# Fitting an antibody to the charged and nonpolar surfaces of a cupin

The chemical problem at this site is that charged and nonpolar groups sit side by side. The target, a bacterial Cupin 2 conserved barrel domain protein, presents a cluster of carboxylates and two arginines alongside alanines, valines and prolines. An antibody has to cover the nonpolar surface while compensating any charges it pulls out of water.

Target sequence: MTQESPQRPAQCAHISLSRARKALTEVTNGDISQRFATLFEHGTLKVELYEPVKADYQTPHRQDEAYIIIDGTGIFEMADERVPFAPGDFLFVAAGVPHRFTQFGESMTTWVIFYGPDGGEAA

Starting antibody Fv: VH: EVQLVQSGAEVKKPGASVKVSCKASGYTATTYIIHWVRQAPGQGLEWIGGIFPLGNTIKYRQKFQGRVTMTADTSTSTVYMELSSLRSEDTAVYYCARVEIYDDPSGYLRRRYVWGQGTLVTVSS VL: DVQVTQSPSSLSASVGDRVTITCRSSQSPYIDGYIVEISWYLHKPGKAPQLLIYEESKRYSGVPDRFSGSGSGTDFTLTISSLQPEDFATYYCMQKYFLERTFGQGTKVEIK

Folding the sequences together gives this model.
């Protein structure tokens, strides 16, 4: 005799970079025009691996977002500001703010983390 | 085409405050920054501060810290600059400058720069 | 502490002359991780300032080809290849980093 306890949502995950890169390859299937794969979702949280090739064609997103750079160097444009980026760097972009990776040569790779409500967190 | 219209000239006494408005009209971008710049008689251009409403960021030149407040009313597309504890050396023409940032469909970030007509503030006894 | 120094403070020239104005900005092309940028403005009495050059050398929309910007590091130059009567004005370089702006003291160009 078992009484079903309320099941808590899964709260833990591990996704290695090698597994994320494999997922990216499988999702793109050779299409280099936009290279990203969603690796994890939990509530409003969404985690992607993103690897733009030659140019970054992304558009502003409805959620706040963060980047953790894996590979590549270049210039990140966010609103009216320009900063250099390198592996290990953390970048944050508020919802709706225009942003772009530039000057990264052939490609770059980053984790992308979206979270919170559409329009971003209230001030 | 966006235009910036500032509030009219003001005459103030030392110790008073002044609040200058800067209203955007026409087709505008949603991401923008407003800077305030002044020119006193016989002097060059002087940056006062800037406000980035979407990024919840305000920066003032150190010289004005504690005397200046910038606010934005996005519902009316208007930004305000208030300068308190006025002195005679605050007599100047005050300009608002708007930088709009937007995505080009071809994948580039673009900027548009627009200035207001200026507001003369005179501080005299 | 960022400083921007323009030279000369004023100059007189004739229509058709080549005019060169210099701007010396901070010693570093980066401050607090942000890229330091140089712009050039034209300002006439009774009018709002007008952007001429942004990002050191890029000409803003509608600016005539006779205006050009150059330089790198800490030294920058605005050049007017052939001065026209409408170019009588005061010119400012401006250093931008993050939200902060710093204007040079200005260069007054007078036509003989």
């Amino acid at each position: 005799m078992t009484q079903e306890s309320p099941q808590r949502p899964a709260q833990c995950a591990h996704i290695s970079l090698s597994r994320a890169r494999k997922a990216l390859t499988e999702v793109t299937n050779g299409d280099i025009s936009q290279r990203f794969a969603t690796l994890f979702e939990h509530g409003t949280l969404k985690v992607e691996l993103y690897e733009p090739v030659k140019a970054d064609y992304q558009t502003p997103h409805r959620q706040d977002e963060a980047y953790i750079i894996i590979d590549g160097t270049g210039i990140f444009e966010m609103a009216d500001e320009r900063v250099p980026f390198a592996p290990g760097d953390f970048l944050f972009v508020a919802a709706g703010v225009p942003h772009r990776f530039t000057q990264f040569g052939e490609s770059m790779t980053t984790w992308v983390i979206f979270y919170g409500p559409d329009g971003g967190e209230a001030a | 085409e966006v235009q910036l219209v500032q509030s009219g000239a003001e005459v103030k006494k030392p110790g008073a405050s002044v609040k200058v408005s800067c209203k955007a009209s026409g087709y505008t971008a949603t991401t923008y920054i407003i800077h305030w710049v002044r020119q006193a008689p016989g002097q060059g251009l002087e940056w006062i501060g800037g406000i980035f409403p979407l990024g919840n960021t305000i920066k003032y030149r150190q010289k004005f810290q504690g005397r200046v407040t910038m606010t934005a009313d996005t519902s009316t597309s208007t930004v305000y600059m208030e300068l308190s504890s006025l002195r005679s050396e605050d007599t100047a023409v005050y300009y608002c400058a708007r930088v709009e940032i937007y995505d080009d469909p071809s994948g580039y970030l673009r900027r548009r720069y627009v200035w207001g007509q200026g507001t003369l503030v005179t501080v005299s006894s | 502490d960022v400083q921007v120094t323009q030279s000369p403070s004023s100059l007189s020239a004739s229509v058709g002359d080549r005019v060169t104005i210099t701007c010396r900005s901070s010693q570093s092309p980066y401050i607090d991780g942000y890229i330091v940028e140089i712009s050039w403005y034209l300002h006439k009495p009774g009018k709002a300032p007008q952007l001429l050059i942004y990002e050191e050398s890029k000409r803003y929309s509608g600016v005539p080809d006779r205006f050009s910007g150059s330089g790198s590091g800490t030294d920058f130059t605005l050049t007017i290849s052939s001065l026209q009567p409408e170019d009588f004005a005061t010119y400012y370089c401006m250093q931008k980093y993050f939200l902060e702006r710093t204007f040079g003291q200005g260069t007054k160009v007078e036509i003989k």

All structures and binding effects here are computed predictions, and none was measured. Numbering runs sequentially along each chain and follows no antibody scheme. Each variant is built on the running best, initially the starting Fv, and compared with it.

## The central site around target Asp80 and Pro98

The binder with heavy-chain Phe52Leu and light-chain Phe98Pro is a weaker predicted hit than the running best. Heavy-chain Phe52 rests against target Ala79 and Val97, whereas the smaller leucine finds no lasting contact. The proline still touches target Glu81 but lacks the old backbone hydrogen bond to it. New polar contacts elsewhere with target Glu77 and Glu81 apparently cannot compensate, and the loss cannot be assigned to either mutation alone.

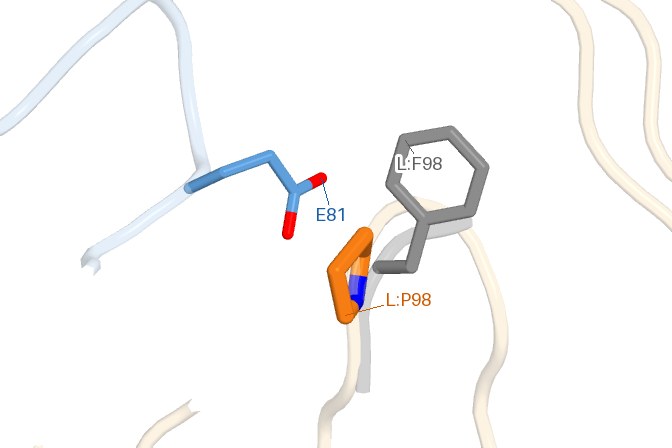
Light-chain Phe98Pro beside target Glu81, with the old side chain in gray, the new one in orange and the target in blue. The close-ups each come from a single predicted structure, whose polar contacts are dashed; the text goes by what most predictions agree on, which may be fewer bonds.

Heavy-chain Ile101Arg is likely to be strongly detrimental to binding. This CDR-H3 isoleucine nestles against target Ala79, Asp80 and Pro98. Arginine might seem a natural partner for the aspartate, but the variant cannot be placed reliably on the target. A long, charged side chain plausibly fits badly between the alanine and proline.

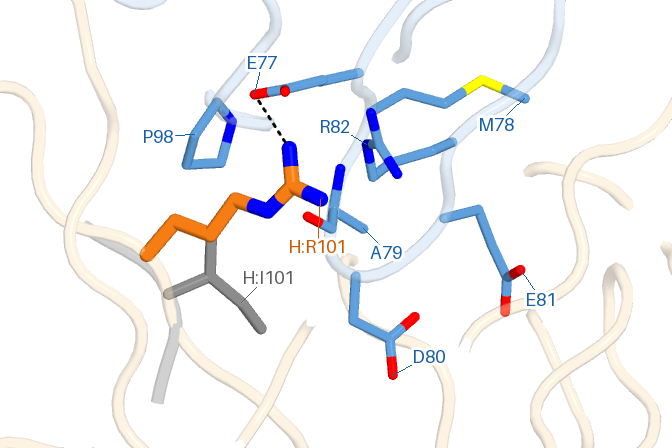
Heavy-chain Ile101Arg with target Glu77 through Arg82 and Pro98.

With heavy-chain Leu109His and light-chain Glu37Trp, predicted affinity is sharply reduced. The leucine lies across target Glu77, Pro98, His99 and Arg100, and the glutamate forms a salt bridge with target Arg82. No dependable structure emerges for this variant. A polar ring replacing an aliphatic group, the missing charge, or both could be responsible.

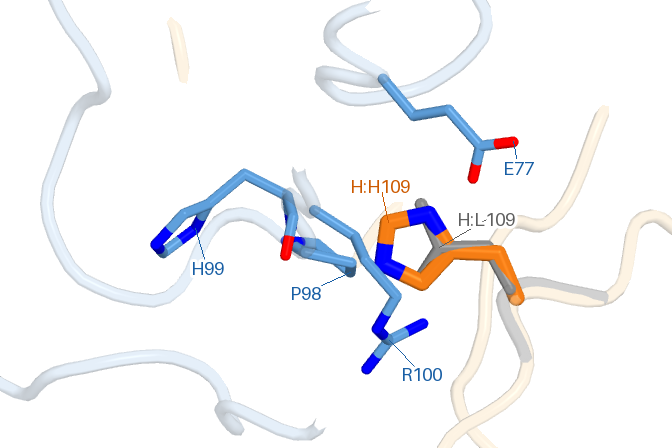
Heavy-chain Leu109His among target Glu77, Pro98, His99 and Arg100.

Heavy-chain Val99Arg yields a binder expected to grip the target less firmly. The valine, at the base of CDR-H3, only grazes target Asp80, and the variant's binding geometry is uncertain, so contacts do not explain the result. Perhaps the bulky arginine disturbs the loop's shape. The starting Fv remains the running best.

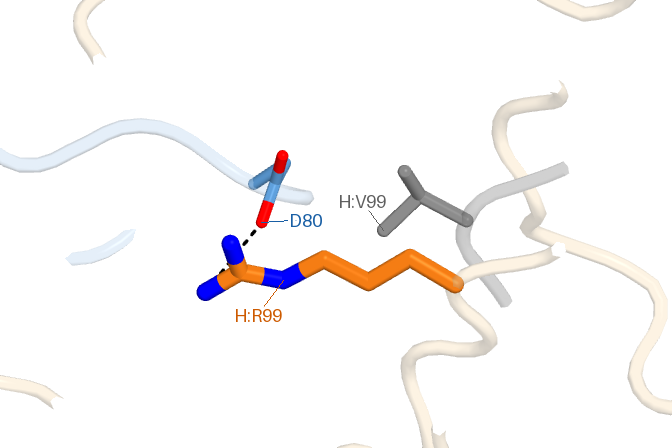
Heavy-chain Val99Arg near target Asp80.

## The heavy-chain loops facing target Val97 and Pro60

The modelled grip of the heavy-chain Gly55Leu variant tightens, and it becomes the running best. Glycine at this CDR-H2 position makes no consistent contact, while leucine just reaches target Ala94 and Val97. Covering a little more nonpolar surface may account for the gain, though the contact is light.

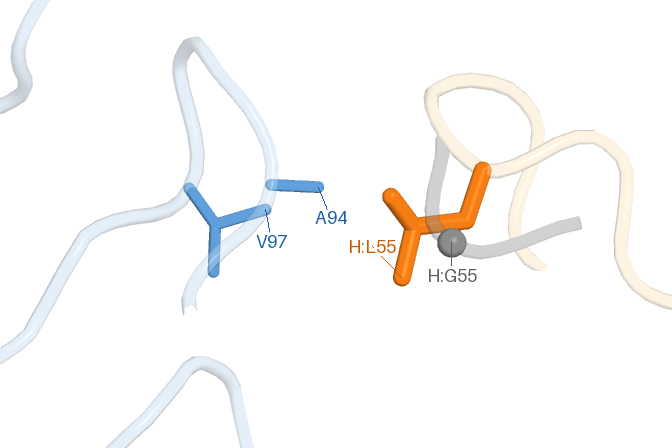
Heavy-chain Gly55Leu with target Ala94 and Val97.

In this model, heavy-chain Thr31Val and Asp103Tyr together appear to leave the antibody better at binding, and both are carried forward. In CDR-H1, valine leans on target Pro98 just as threonine does. In CDR-H3, the aspartate touches target Pro60 and forms a salt bridge with Arg100. Tyrosine gives up that bridge but spreads over target Gln58, Thr59, Pro60 and Pro98, and hydrogen-bonds to the backbone of His99.

Heavy-chain Tyr108 also settles against target Arg100, while heavy-chain Arg111 loses its packing against target Asp80. Aromatic rings pair well with prolines, which makes the new tyrosine an attractive explanation, but neither mutation is tested alone.

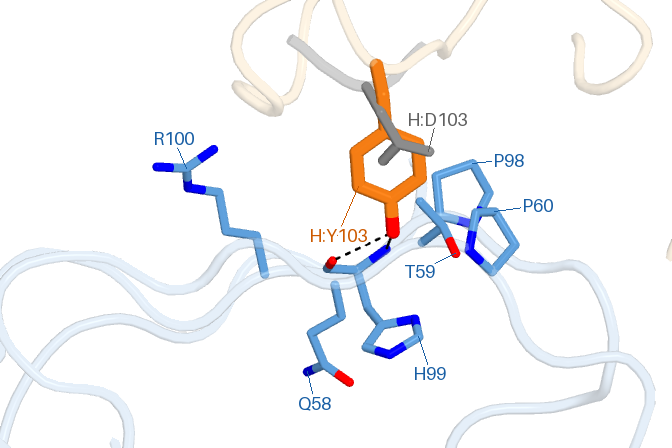
Heavy-chain Asp103Tyr with target Gln58, Thr59, Pro60, Pro98, His99 and Arg100.

## Target Asp80, Glu81 and the neighboring loop

The binder with light-chain Lys96Asp is predicted to be a comparable hit to the running best, which stays as it is. This CDR-L3 lysine engages target Asp80 through packing, a salt bridge and a hydrogen bond to its backbone. Aspartate loses these and puts a negative charge near target Glu81. Heavy-chain Arg111 also trades its salt bridge with target Asp80 for packing. The contacts do not explain why so much is tolerated.

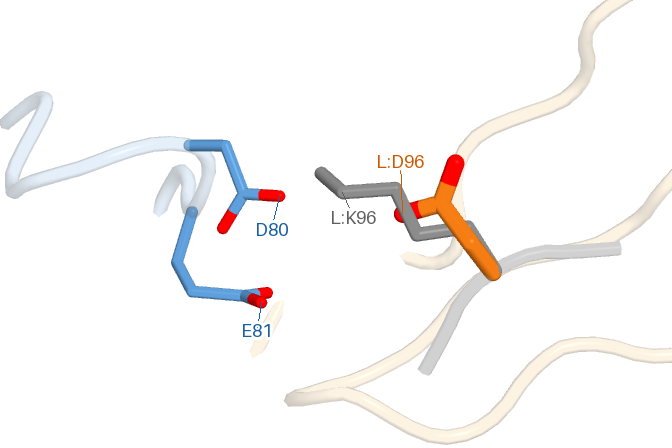
Light-chain Lys96Asp beside target Asp80 and Glu81.

Heavy-chain Leu55Lys is predicted to be detrimental to binding, so leucine stays. In the running best, the leucine sits against target Val97, while lysine holds no stable contact. Since both glycine and lysine fare worse here, the position probably rewards nonpolar contact more than length alone.

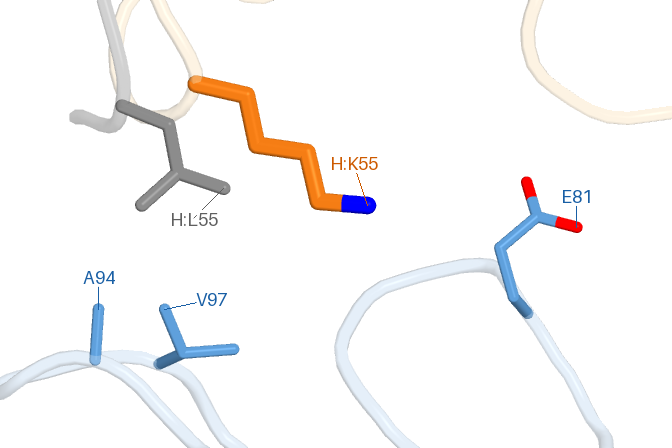
Heavy-chain Leu55Lys with target Glu81, Ala94 and Val97.

After light-chain Phe98Arg, computed affinity improves, giving a new running best. The phenylalanine in CDR-L3 holds target Glu81 through a backbone hydrogen bond, which makes no use of its ring. Arginine instead lies against that glutamate and forms a salt bridge, the likely source of the gain. Elsewhere, heavy-chain Arg111 regains packing against target Asp80, and light-chain Glu56 loses a salt bridge with target Arg82.

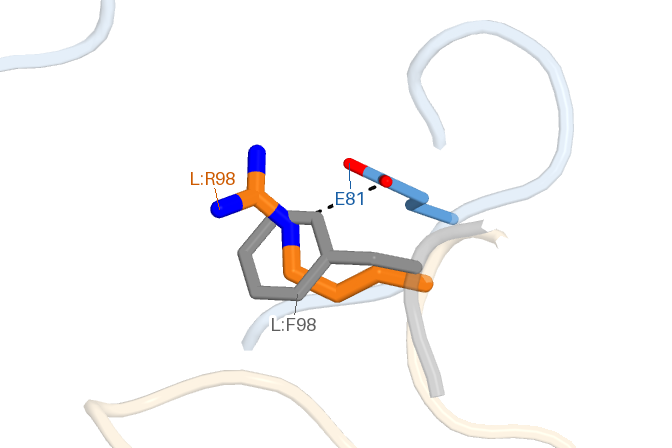
Light-chain Phe98Arg beside target Glu81.

## The surfaces around target Arg100 and Arg82

Heavy-chain Ser106Tyr yields a binder predicted to grip about as firmly as the running best. The CDR-H3 serine only brushes target Tyr57, and even the large ring merely skims target Tyr57 and Arg100. The position seems too peripheral for extra bulk to matter.

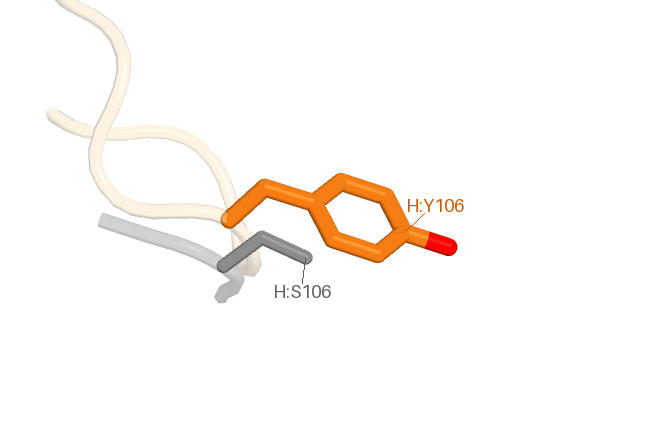
Heavy-chain Ser106Tyr, with no target residue close enough to be drawn.

The predicted grip of the heavy-chain Ser106Leu variant neither tightens nor loosens. Leucine makes the same glancing contacts with target Tyr57 and Arg100, suggesting that an aliphatic group finds no more to cover than an aromatic one. Serine is retained.

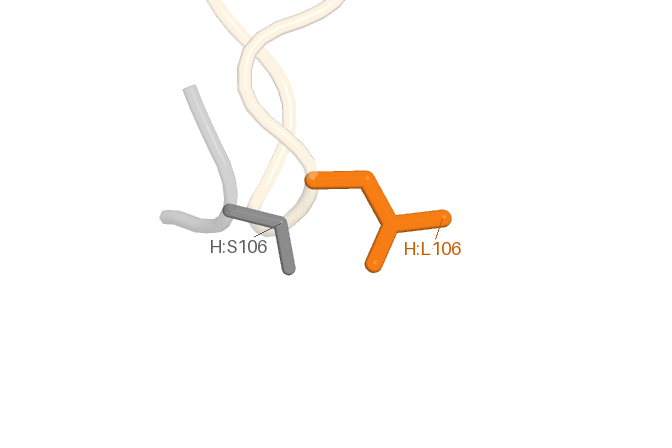
Heavy-chain Ser106Leu, with no target residue near enough to show.

In this model, light-chain Glu37Trp alone appears to leave the antibody worse at binding, and it is not kept. Tryptophan at this CDR-L1 position still touches target Arg82 but cannot replace the glutamate's salt bridge. Among other shifts, light-chain Glu55 stops packing against that arginine, and light-chain Lys58 brings a positive charge close to it. The target's charge is probably less well compensated as a result.

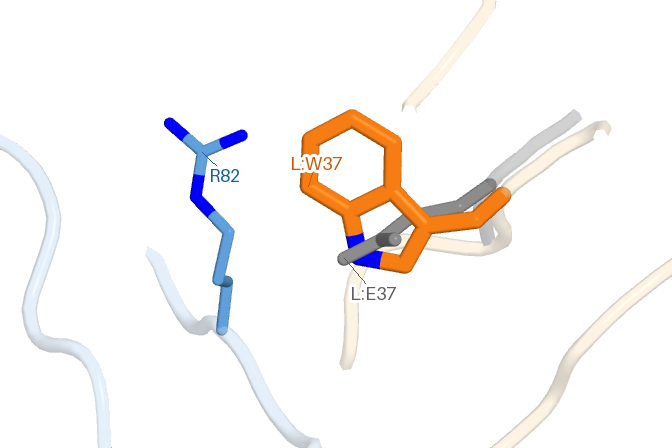
Light-chain Glu37Trp beside target Arg82.

The binder with heavy-chain Tyr108Gly is a comparable hit in the prediction. The ring's contact with target Arg100 disappears, but the backbones of heavy-chain Gly108 and Asp104 now hydrogen-bond to that arginine in place of heavy-chain Gly107. Heavy-chain Tyr103 also meets it, and the heavy-chain Leu109 backbone bonds to target Glu77. These adjustments may offset the missing ring.

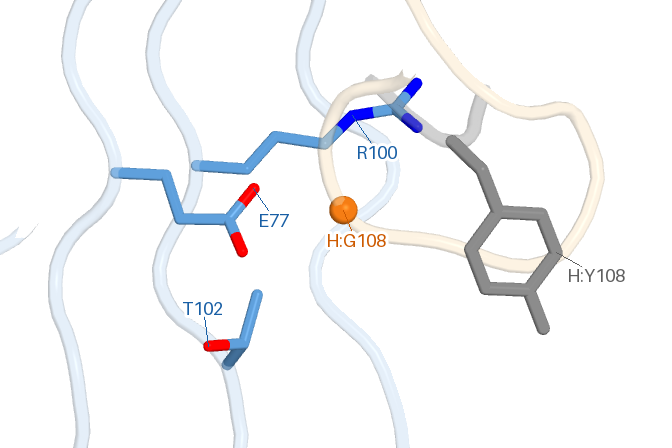
Heavy-chain Tyr108Gly with target Glu77, Arg100 and Thr102.

Heavy-chain Tyr108Asn is likely to be neutral for binding. Asparagine loses the contact with target Arg100, and this time nothing replaces it. The simpler reading of both substitutions is that this ring contributes little, though the running best keeps it.

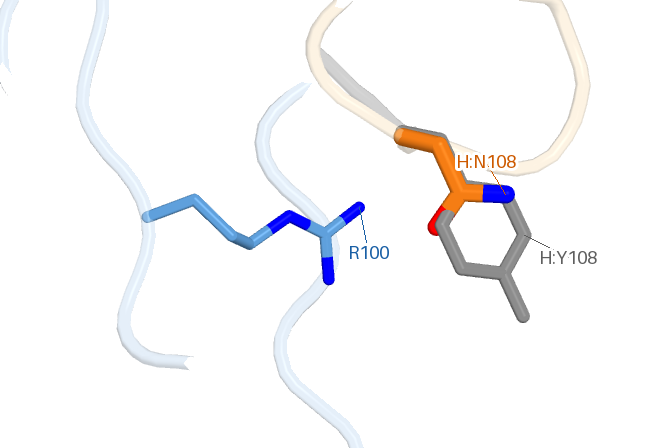
Heavy-chain Tyr108Asn near target Arg100.

After heavy-chain Leu109Ile and light-chain Glu55Arg, predicted affinity is essentially unchanged, and neither is adopted. Isoleucine preserves the leucine's contacts with target Glu77, Pro98, His99 and Arg100. In CDR-L2, the glutamate pairs with target Arg82 while sitting near the like-charged Glu77. Arginine reverses this, pairing with target Glu77 while sitting near Arg82. Each arrangement has an attraction and a repulsion, which may explain the tie.

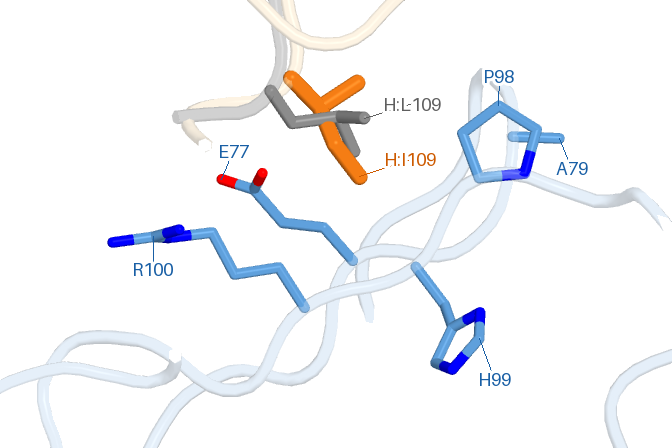
Heavy-chain Leu109Ile among target Glu77, Ala79, Pro98, His99 and Arg100.

## The light-chain face from target Asp80 to Pro84

Light-chain Arg101Tyr yields a binder expected to hold the target about as firmly as the running best. The CDR-L3 arginine's salt bridge to target Asp80 is lost, as is the one from heavy-chain Arg111, and tyrosine makes no persistent contact. Light-chain Lys96 still pairs with that aspartate, and light-chain Glu56 gains a bridge to target Arg82, which together may cushion the change. The arginine stays.

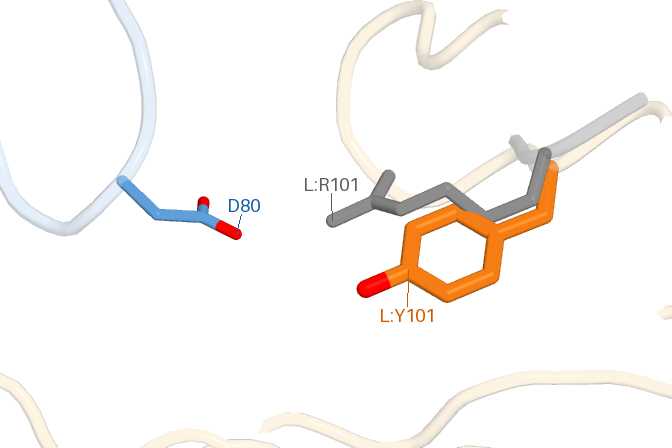
Light-chain Arg101Tyr near target Asp80.

With heavy-chain Ile34Asp and light-chain Tyr30Ile, the modelled grip is neither tighter nor looser, so the running best stands. Neither residue at heavy-chain position 34 makes regular contact with the target. In CDR-L1, the tyrosine rests on target Pro84, which isoleucine scarcely reaches. Heavy-chain Arg111 swaps its salt bridge with target Asp80 for a hydrogen bond to that residue's backbone. The proline contact appears dispensable, at least in this pairing.

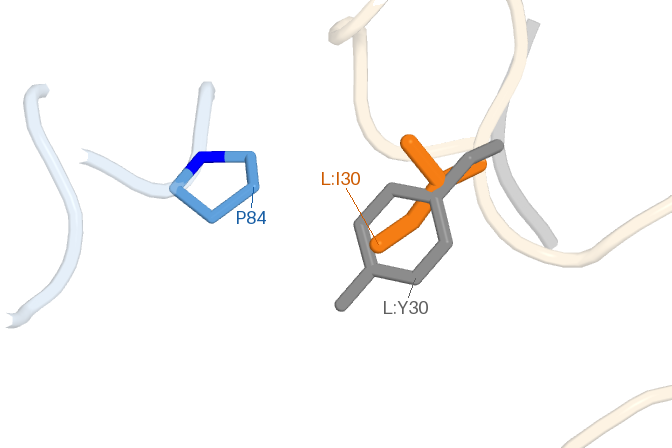
Light-chain Tyr30Ile beside target Pro84.

## The whole interface

The overall best design carries heavy-chain Thr31Val, Gly55Leu and Asp103Tyr with light-chain Phe98Arg. It is predicted to bind far better than the starting Fv, and its interface is modelled with confidence.

Final Fv: VH: EVQLVQSGAEVKKPGASVKVSCKASGYTATVYIIHWVRQAPGQGLEWIGGIFPLLNTIKYRQKFQGRVTMTADTSTSTVYMELSSLRSEDTAVYYCARVEIYYDPSGYLRRRYVWGQGTLVTVSS VL: DVQVTQSPSSLSASVGDRVTITCRSSQSPYIDGYIVEISWYLHKPGKAPQLLIYEESKRYSGVPDRFSGSGSGTDFTLTISSLQPEDFATYYCMQKYRLERTFGQGTKVEIK

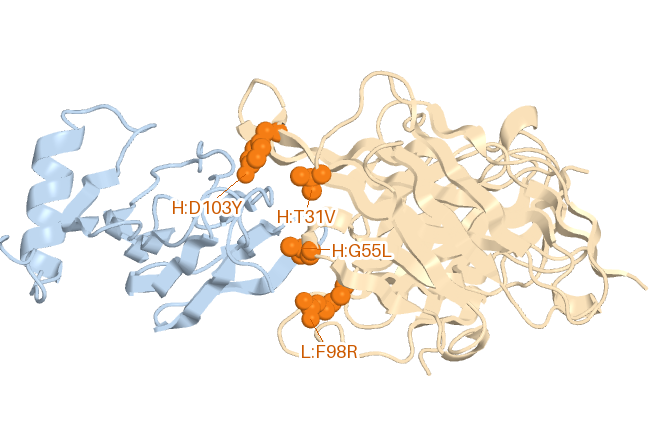
The final complex, with the target in pale blue, the antibody in pale orange and the side chains that differ from the start as orange spheres.

On the heavy chain, the predictions favor nonpolar coverage of target Ala79, Val97, Pro98 and Pro60. That means isoleucine at position 101 and leucine at 55. Paired mutations give less direct support for phenylalanine at 52, leucine or isoleucine at 109, and tyrosine at 103 together with valine at 31.

On the light chain, they favor two specific charge pairs: glutamate at 37 for target Arg82 and arginine at 98 for target Glu81. Light-chain Tyr34 and Ile35 also line this stretch of the target but are untested. The salt bridges to target Asp80 look partly redundant, although no variant with a reliable structure loses them all. Heavy-chain positions 106 and 108 tolerate the substitutions tried without gaining from them.

The predictions argue against arginine at heavy-chain 99 or 101, lysine at heavy-chain 55 and tryptophan at light-chain 37. A nearby target carboxylate is not reason enough to add a positive charge: it appears to help where a salt bridge can form without sacrificing nonpolar packing.